User: The target is cysteine-rich DPF motif domain-containing protein 1, from jawed vertebrates, and the binder is a 71-residue minibinder.

Target: MASETEPRPLGTFECQLCALSAPYSYVGQKPPDTQAVVLLEESYIMKDPFSSDKARFLVLGSRCSVCSRLVCVGPDCSLFYSKRVCLPCVQENMSAFPQEIQQDVEKRKSTSKKHSNRP

Starting binder: NLYEELKRELKRIIDEIEEEAERMVRELREEFRRRGLSEQEFRIFALQIYNVVDRIKSERFQFLEEFRRLQ

The predicted pose of the binder on its target:
């Protein structure tokens, strides 16, 4: 009886770095029910639970282009530079990235340590 | 030179966008707390804010690389 109000998820997305978990209903670059929307990468998408608009969606994450880990788009887990790359892979290959991205990653590390120390 | 000036100006704008995004995330956290929504729900919506910033930063870098190559 809830089929009209509850989209059928394809599965559960789980970030392999921060464990964020959410149902996803689509994987790809062209979310359904949207007009002329093309995502930069194949992404795990869920419906916006607070909107009645079928075209509204939430981006969860995608696979790291280097190691294939499933990672969310959060700044403590990955960044997008032509492709999605998880932070561990960026750090392992830091010199392959522009200096601005290296500085950004170092800033993220400092912020991540602060957040992880909060009870 | 022109490239270095553009790079500096775009970095300043990106830094301001990042600071605003962090403020928005803090406000979002308080709103979700007030409404009794879960930490997981908050994190998912915070991802949307961060994803916009991530996209803008990627666009900035691609633009600067194309500009540098054409000089």
């Amino acid at each position: 009886m809830a089929s009209e109000t509850e989209p059928r998820p394809l599965g559960t997305f789980e970030c392999q770095l921060c464990a964020l978990s959410a149902p996803y209903s689509y994987v790809g670059q062209k979310p359904p029910d949207t007009q002329a929307v093309v995502l930069l990468e194949e992404s795990y998408i869920m419906k916006d639970p607070f909107s009645s608009d079928k075209a509204r969606f939430l981006v969860l994450g995608s696979r790291c282009s280097v190691c294939s880990r499933l990672v969310c788009v959060g700044p403590d887990c990955s960044l997008f530079y032509s492709k999605r790359v998880c932070l561990p892979c960026v750090q392992e290959n830091m010199s392959a990235f522009p200096q601005e991205i290296q500085q950004d990653v170092e800033k993220r590390k400092s912020t991540s340590k602060k957040h992880s120390n909060r009870p | 030179n022109l490239y270095e000036e553009l790079k500096r100006e775009l970095k300043r704008i990106i830094d301001e966008i990042e600071e605003e995004a962090e403020r928005m995330v803090r406000e979002l956290r308080e709103e979700f707390r007030r409404r009794g929504l879960s930490e997981q729900e908050f994190r998912i919506f915070a991802l949307q804010i961060y994803n916009v910033v991530d996209r803008i930063k990627s666009e900035r870098f691609q633009f600067l690389e194309e500009f540098r190559r054409l000089q």

What is the site like?

Expert: The target offers a hydrophobic patch around Leu20, Leu58 and Leu60, exposed aromatics at Phe50, Phe80 and Tyr81, and a charged helix bearing Glu100, Asp104 and Lys107. The binder has two helices and meets the site mostly with its second. All structures and binding changes here are computed, not measured. Each trial alters the working design, meaning the best binder so far.

User: The binder's loop residue Leu37 rests on the target's Phe50. Is isoleucine in its place an upgrade?

Expert: No, it is predicted to be more of a sidegrade. Isoleucine also rests on Phe50, which seems indifferent to where the side chain branches.

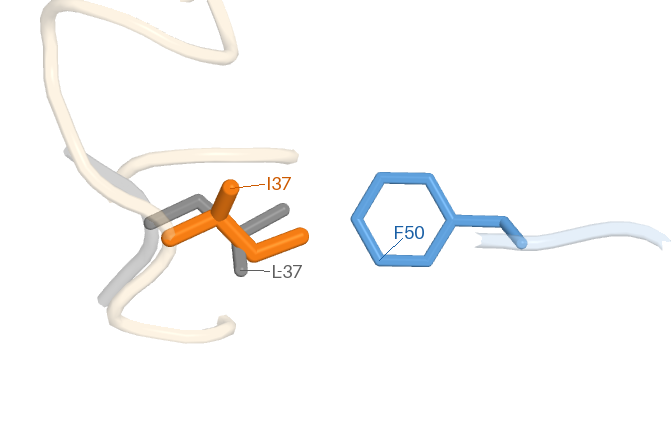
Isoleucine in place of Leu37 beside the target's Phe50, with the old side chain gray, the new one orange and target residues blue. These views use one predicted model apiece and draw its polar contacts as dashes; only those that persist from model to model count as bonds in the text.

User: The binder's Lys11, in the first helix, has no lasting contact. Is the interaction likely to be reinforced by arginine there?

Expert: No, it is likely left as is. Arginine hydrogen-bonds to the target's Gln103, and other binder residues pick up the target's tail. Such exposed contacts may offer little over contact with water.

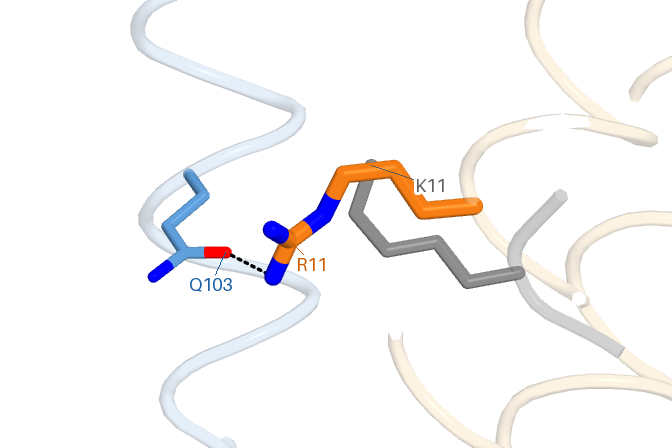
Arginine in place of Lys11, with the target's Gln103.

User: Next come arginine in place of Glu5, phenylalanine in place of Leu6, isoleucine in place of Leu37 and threonine in place of Gln40. The first two positions are off the interface, Leu37 meets the target's Phe50, and Gln40 bonds to its Ser21 backbone. Does this raise, lower or preserve binding?

Expert: It preserves predicted binding. Ile37 keeps its contact, but the shorter Thr40 only grazes the target's Leu20 and Ser21, and the binder's Arg43 loses a bond to the target's Cys18 backbone. Neither hydrogen bond appears essential.

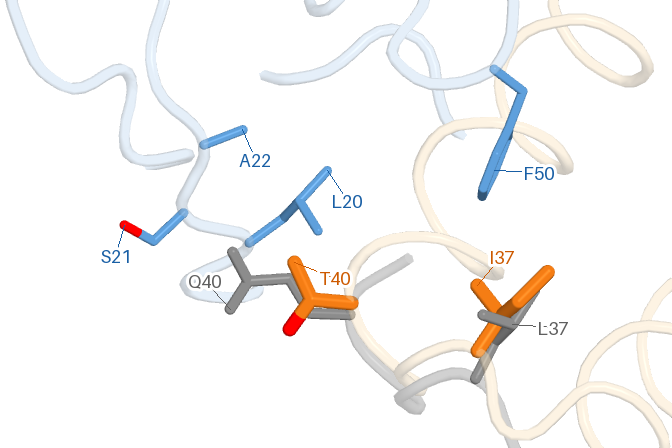
Threonine in place of Gln40 and isoleucine in place of Leu37, with the target's Leu20, Ser21, Ala22 and Phe50.

User: Could histidine in place of Leu37, against the target's Phe50, boost affinity?

Expert: No, binding likely stays level. Histidine lies against Phe50 too, suggesting that this loop position accepts varied shapes and polarities.

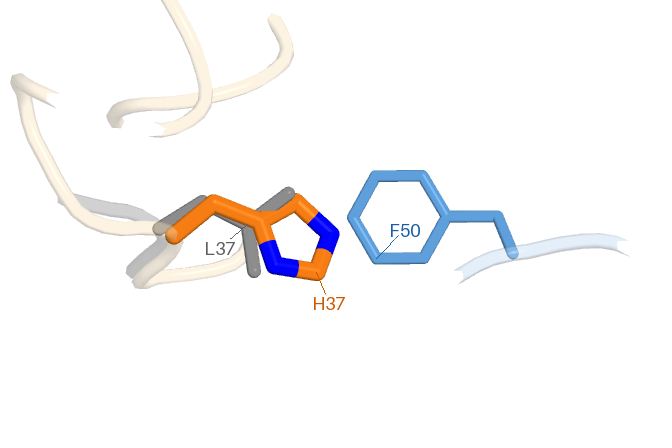
Histidine in place of Leu37, with the target's Phe50.

User: In the binder's second helix, Phe45 sits against the target's Asp48, Pro49, Phe50 and Leu58. Is tyrosine an upgrade?

Expert: No, the prediction is a sidegrade. The ring keeps all four neighbors and its hydroxyl bonds to Asp48, perhaps only repaying the cost of displacing water.

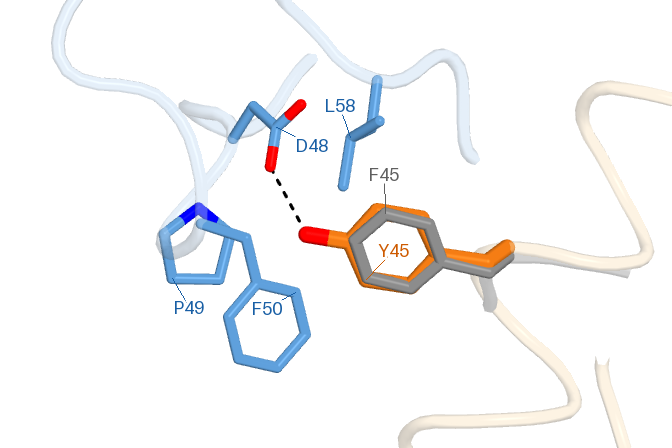
Tyrosine in place of Phe45, with the target's Asp48, Pro49, Phe50 and Leu58.

User: The binder's Lys7, Glu18 and Lys57 form salt bridges with the target's Glu100, Lys107 and Asp104, respectively, and Ile44 fills the hydrophobic patch. Is the interaction reinforced by glutamate in place of Lys7, histidine in place of Glu18, leucine in place of Ile44 and asparagine in place of Lys57?

Expert: No, it is likely left as is. All three bridges go, and Leu44 keeps the target's Leu20, Ala22 and Met46 but loses Leu58 and Leu60. There may be compensation: the binder's Lys11 takes over Glu100, and like-charge pairings with the target's Asp104 and Arg108 disappear.

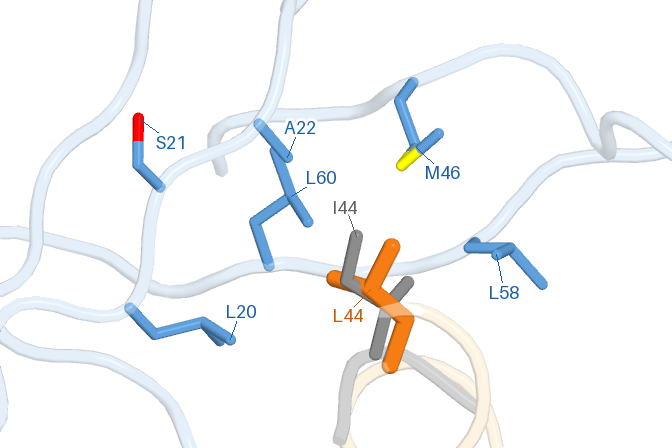
Leucine in place of Ile44, with the target's Leu20, Ala22, Met46, Leu58 and Leu60.

User: Midway along the second helix, the binder's Asp54 touches the target's Leu79 and Phe80, bonds to the Phe80 backbone and pairs with Arg84. Does glutamine there raise, lower or preserve binding?

Expert: It is expected to preserve it. Glutamine hydrogen-bonds to the target's Arg84 and the backbones of Val73 and Phe80, so a neutral polar group can apparently stand in for the charge.

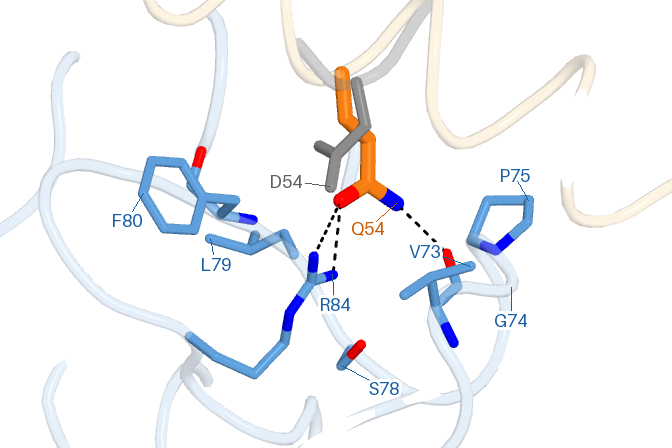
Glutamine in place of Asp54, with the target's Val73, Leu79, Phe80 and Arg84.

User: The binder's Glu41 just brushes the target's Phe50. Could arginine in its place boost binding?

Expert: No, binding likely stays level. Arginine lies against the target's Pro49, probably too peripheral a contact to matter here.

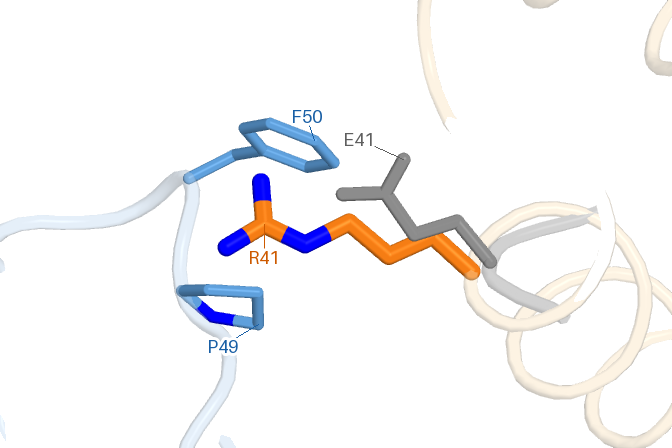
Arginine in place of Glu41, with the target's Pro49 and Phe50.

User: The binder's Glu59 skims the target's Leu40. Is tyrosine there an upgrade?

Expert: No, it is a computed sidegrade. The ring also only skims Leu40, so its bulk seems to find little to cover.

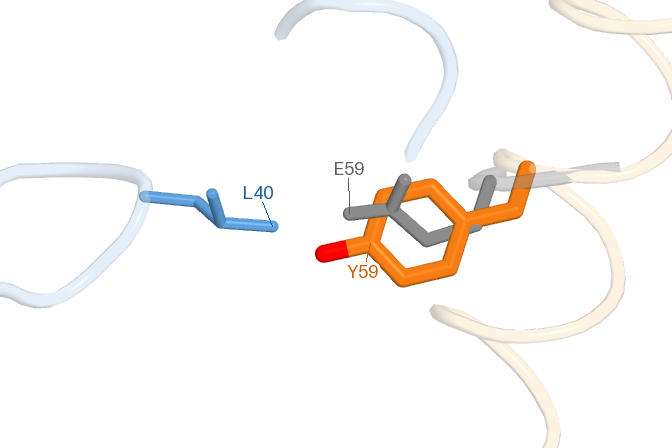
Tyrosine in place of Glu59, with the target's Leu40.

User: Is the interaction likely to be reinforced by aspartate in place of that same Glu59?

Expert: No, it is likely left as is. The shorter acid has no lasting contact, consistent with a position that contributes little.

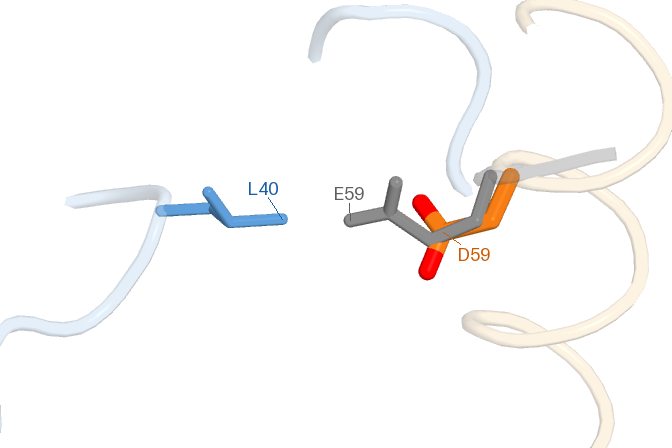
Aspartate in place of Glu59, with the target's Leu40.

User: Take arginine in place of Lys7, histidine in place of Leu37, proline in place of Asp54 and glutamine in place of Arg55. The old residues meet the target's Glu100, Phe50, the Phe80 and Arg84 region, and Leu40, respectively. Is binding raised, lowered or preserved?

Expert: Predicted binding is lowered sharply. Arg7, His37 and Gln55 keep their partners, but Pro54 loses the polar bonds and scarcely reaches the target's Phe80. The binder's Glu18 also loses its salt bridge. Proline lacks the backbone hydrogen a helix needs, making it the main suspect, though it is not tested alone.

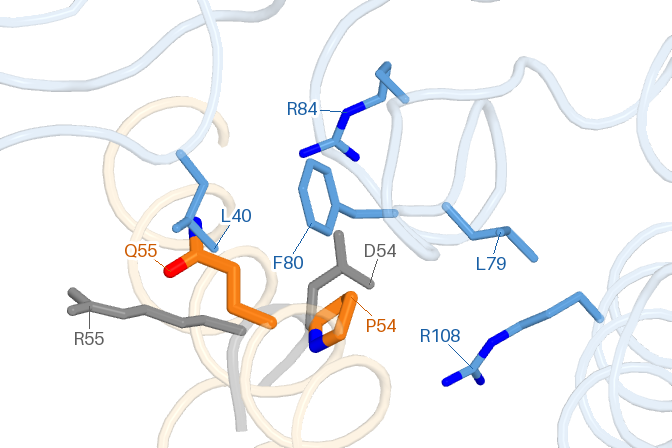
Proline in place of Asp54 and glutamine in place of Arg55, with the target's Leu40, Leu79, Phe80 and Arg84.

User: Could tyrosine in place of Glu18, histidine in place of Phe45, valine in place of Gln48 and isoleucine in place of Phe61 boost binding? On the target, the first pairs with Lys107, the second covers Asp48 through Phe50 and Leu58, the third touches Leu58 and bonds to the Val59 backbone, and the fourth meets Tyr81 and Pro98.

Expert: No, they likely reduce it. The binder shifts: His45 keeps only the target's Phe50, Val48 cannot make the backbone bond, Tyr18 rests on the target's Asp104, and Ile61 meets its Tyr81, Glu100 and Ile101. The binder's Phe32 and Leu37 both leave Phe50. Poorer anchoring at positions 45 and 48 is plausible, but the substitutions cannot be separated.

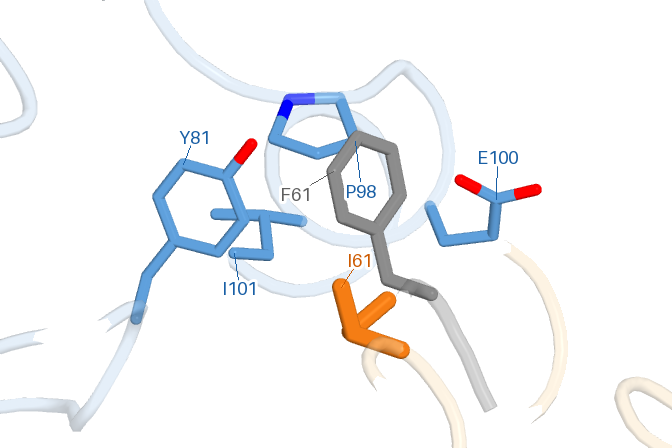
Isoleucine in place of Phe61, with the target's Tyr81, Pro98, Glu100 and Ile101.

User: Now consider tyrosine in place of Lys7, alanine in place of Phe32, threonine in place of Ile44 and tryptophan in place of Phe61. The old residues touch the target's Glu100, Phe50, hydrophobic patch, and Tyr81 with Pro98, respectively. Is this an upgrade?

Expert: No, it is predicted to be a sidegrade. Tyr7 and Trp61 both lean on the target's Glu100, Ala32 loses contact, and Thr44 retains only the target's Leu58. The contacts do not explain why so much lost packing costs so little.

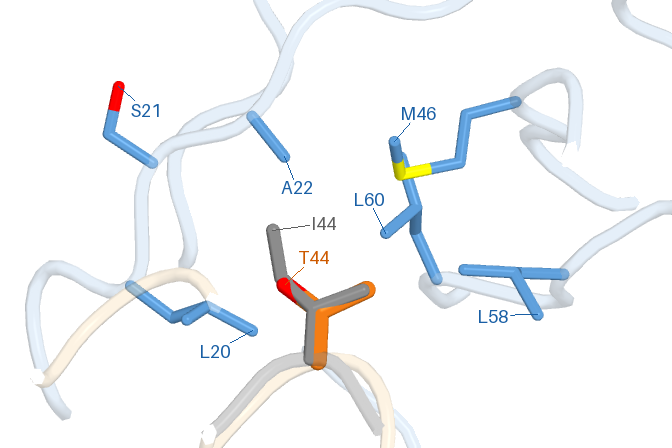
Threonine in place of Ile44, with the target's Leu20, Ala22, Met46, Leu58 and Leu60.

User: The binder's Arg55, in the second helix, lies against the target's Leu40. Is the interaction likely to be reinforced by tyrosine there?

Expert: Yes, it is likely reinforced, and Tyr55 joins the working design. Its ring touches the target's Leu40, Glu41 and Phe80, and it hydrogen-bonds to that Glu41. The binder's Ser58 also gains a bond to the target's Ser82 backbone. Tyrosine probably suits this spot by covering nonpolar surface while offering a polar tip to the acid.

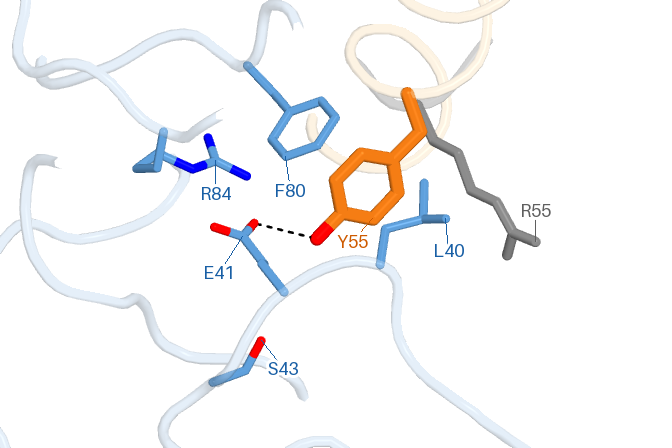
Tyrosine in place of Arg55, with the target's Leu40, Glu41 and Phe80.

User: Next are phenylalanine in place of both Arg29 and Leu37, leucine in place of Gln40 and valine in place of Ser58. Arg29 has no lasting contact, Leu37 meets the target's Phe50, Gln40 its Leu20 and Ser21 backbone, and Ser58 its Phe80 and Ser82 backbone. Is binding raised, lowered or preserved?

Expert: It is lowered in the prediction. Phe29 finds no partner, Phe37 stays on the target's Phe50, and the binder's Leu40 and Val58 both lose the backbone bonds. The binder's Phe32, Ile44 and Phe45 lose some packing too. Since position 40 gives up its bond harmlessly in an earlier trial, valine is a reasonable suspect, being nonpolar and a poor helix former, but it is not isolated.

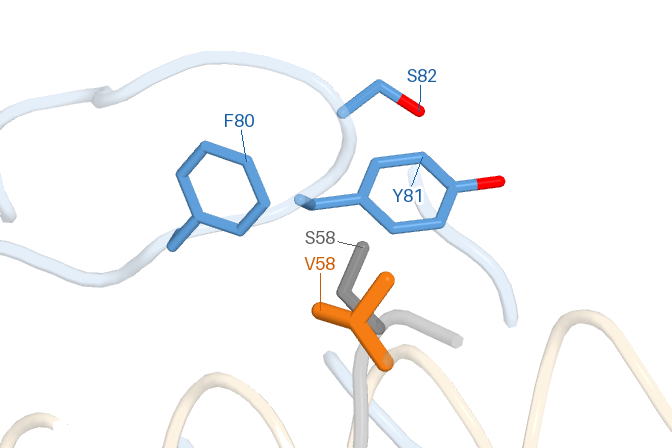
Valine in place of Ser58, with the target's Phe80, Tyr81 and Ser82.

User: Could asparagine alone in place of Ser58, beside the target's Phe80 and Ser82, boost binding?

Expert: Yes, it likely boosts binding, and Asn58 is carried forward. It touches Phe80 and bonds to the Ser82 backbone just as serine does, so the contacts alone do not explain the gain. The longer amide may reach with better geometry.

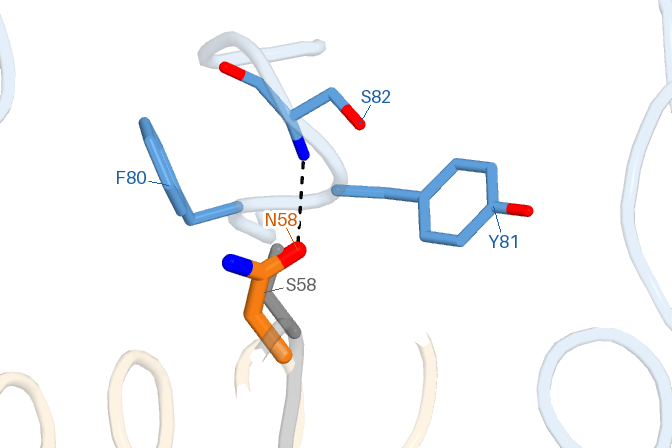
Asparagine in place of Ser58, with the target's Phe80, Tyr81 and Ser82.

User: What about alanine in place of Asp15, methionine in place of Glu41, aspartate in place of Glu59 and histidine in place of Gln62? Asp15 and Glu59 have no lasting contact, Glu41 brushes the target's Phe50, and Gln62 bonds to its Ser82. Is this an upgrade?

Expert: Yes, a predicted upgrade, and all four enter the working design. Met41 rests on the target's Pro49, while His62 keeps the Ser82 bond and adds packing on the target's Tyr81. Ala15 and Asp59 stay off the interface, and contacts around the target's Glu100 rearrange. Histidine's blend of ring and polar group is a plausible contributor, but the credit belongs to the set.

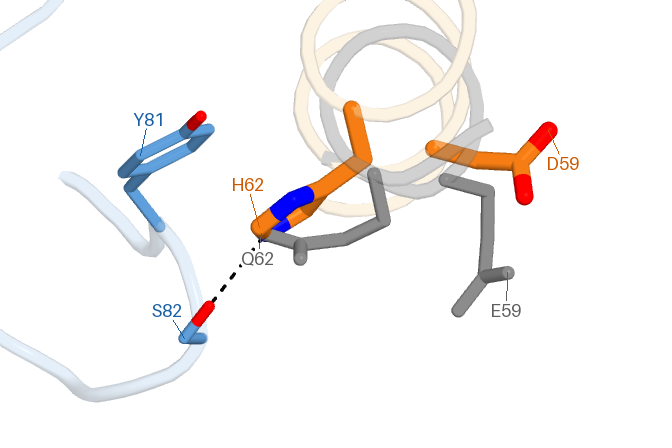
Histidine in place of Gln62 and aspartate in place of Glu59, with the target's Tyr81 and Ser82.

User: The binder's Lys11 now bonds to the target's Gln103. Is the interaction likely to be reinforced by arginine in this setting?

Expert: No, it is likely left as is, so lysine stays. Arginine keeps that bond and adds a salt bridge to the target's Glu100, but the binder's Tyr3 loses its own bond to Glu100, possibly an even trade.

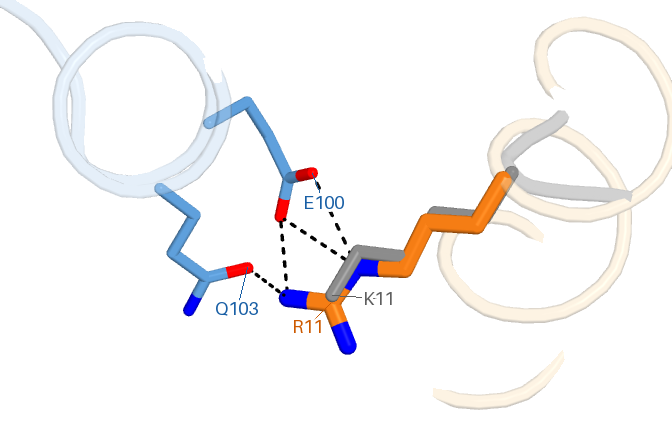
Arginine in place of Lys11, with the target's Glu100 and Gln103.

User: Which design is best overall, and what does this target want?

Expert: The best carries Ala15, Met41, Tyr55, Asn58, Asp59 and His62, and is predicted to bind far better than the start.

Final binder: NLYEELKRELKRIIAEIEEEAERMVRELREEFRRRGLSEQMFRIFALQIYNVVDYIKNDRFHFLEEFRRLQ

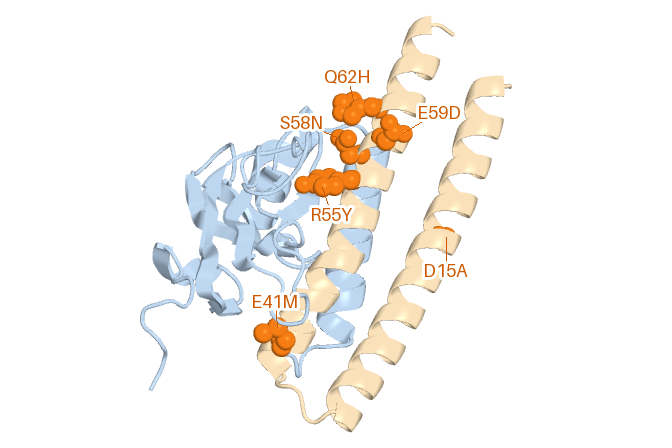
The final complex, with the target pale blue, the binder pale orange and side chains that differ from the start as orange spheres.

The predictions favor an unbroken second helix. Its Ile44 and Leu47 cover the target's hydrophobic patch, though position 44 tolerates change. Phenylalanine or tyrosine suits binder position 45, against the target's Phe50, and Gln48 supplies a bond to the target's Val59 backbone. Binder position 54 accepts aspartate or glutamine facing the target's Phe80 backbone and Arg84.

The clearest predicted gains lie around the target's Phe80, from side chains that both pack and hydrogen-bond: tyrosine at binder position 55 and asparagine at 58, perhaps helped by histidine at 62. Single substitutions at binder positions 11, 37 and 59 make little computed difference. With the caution that each appears only within a group, the predictions argue against proline at 54, valine at 58, and histidine at 45 together with valine at 48.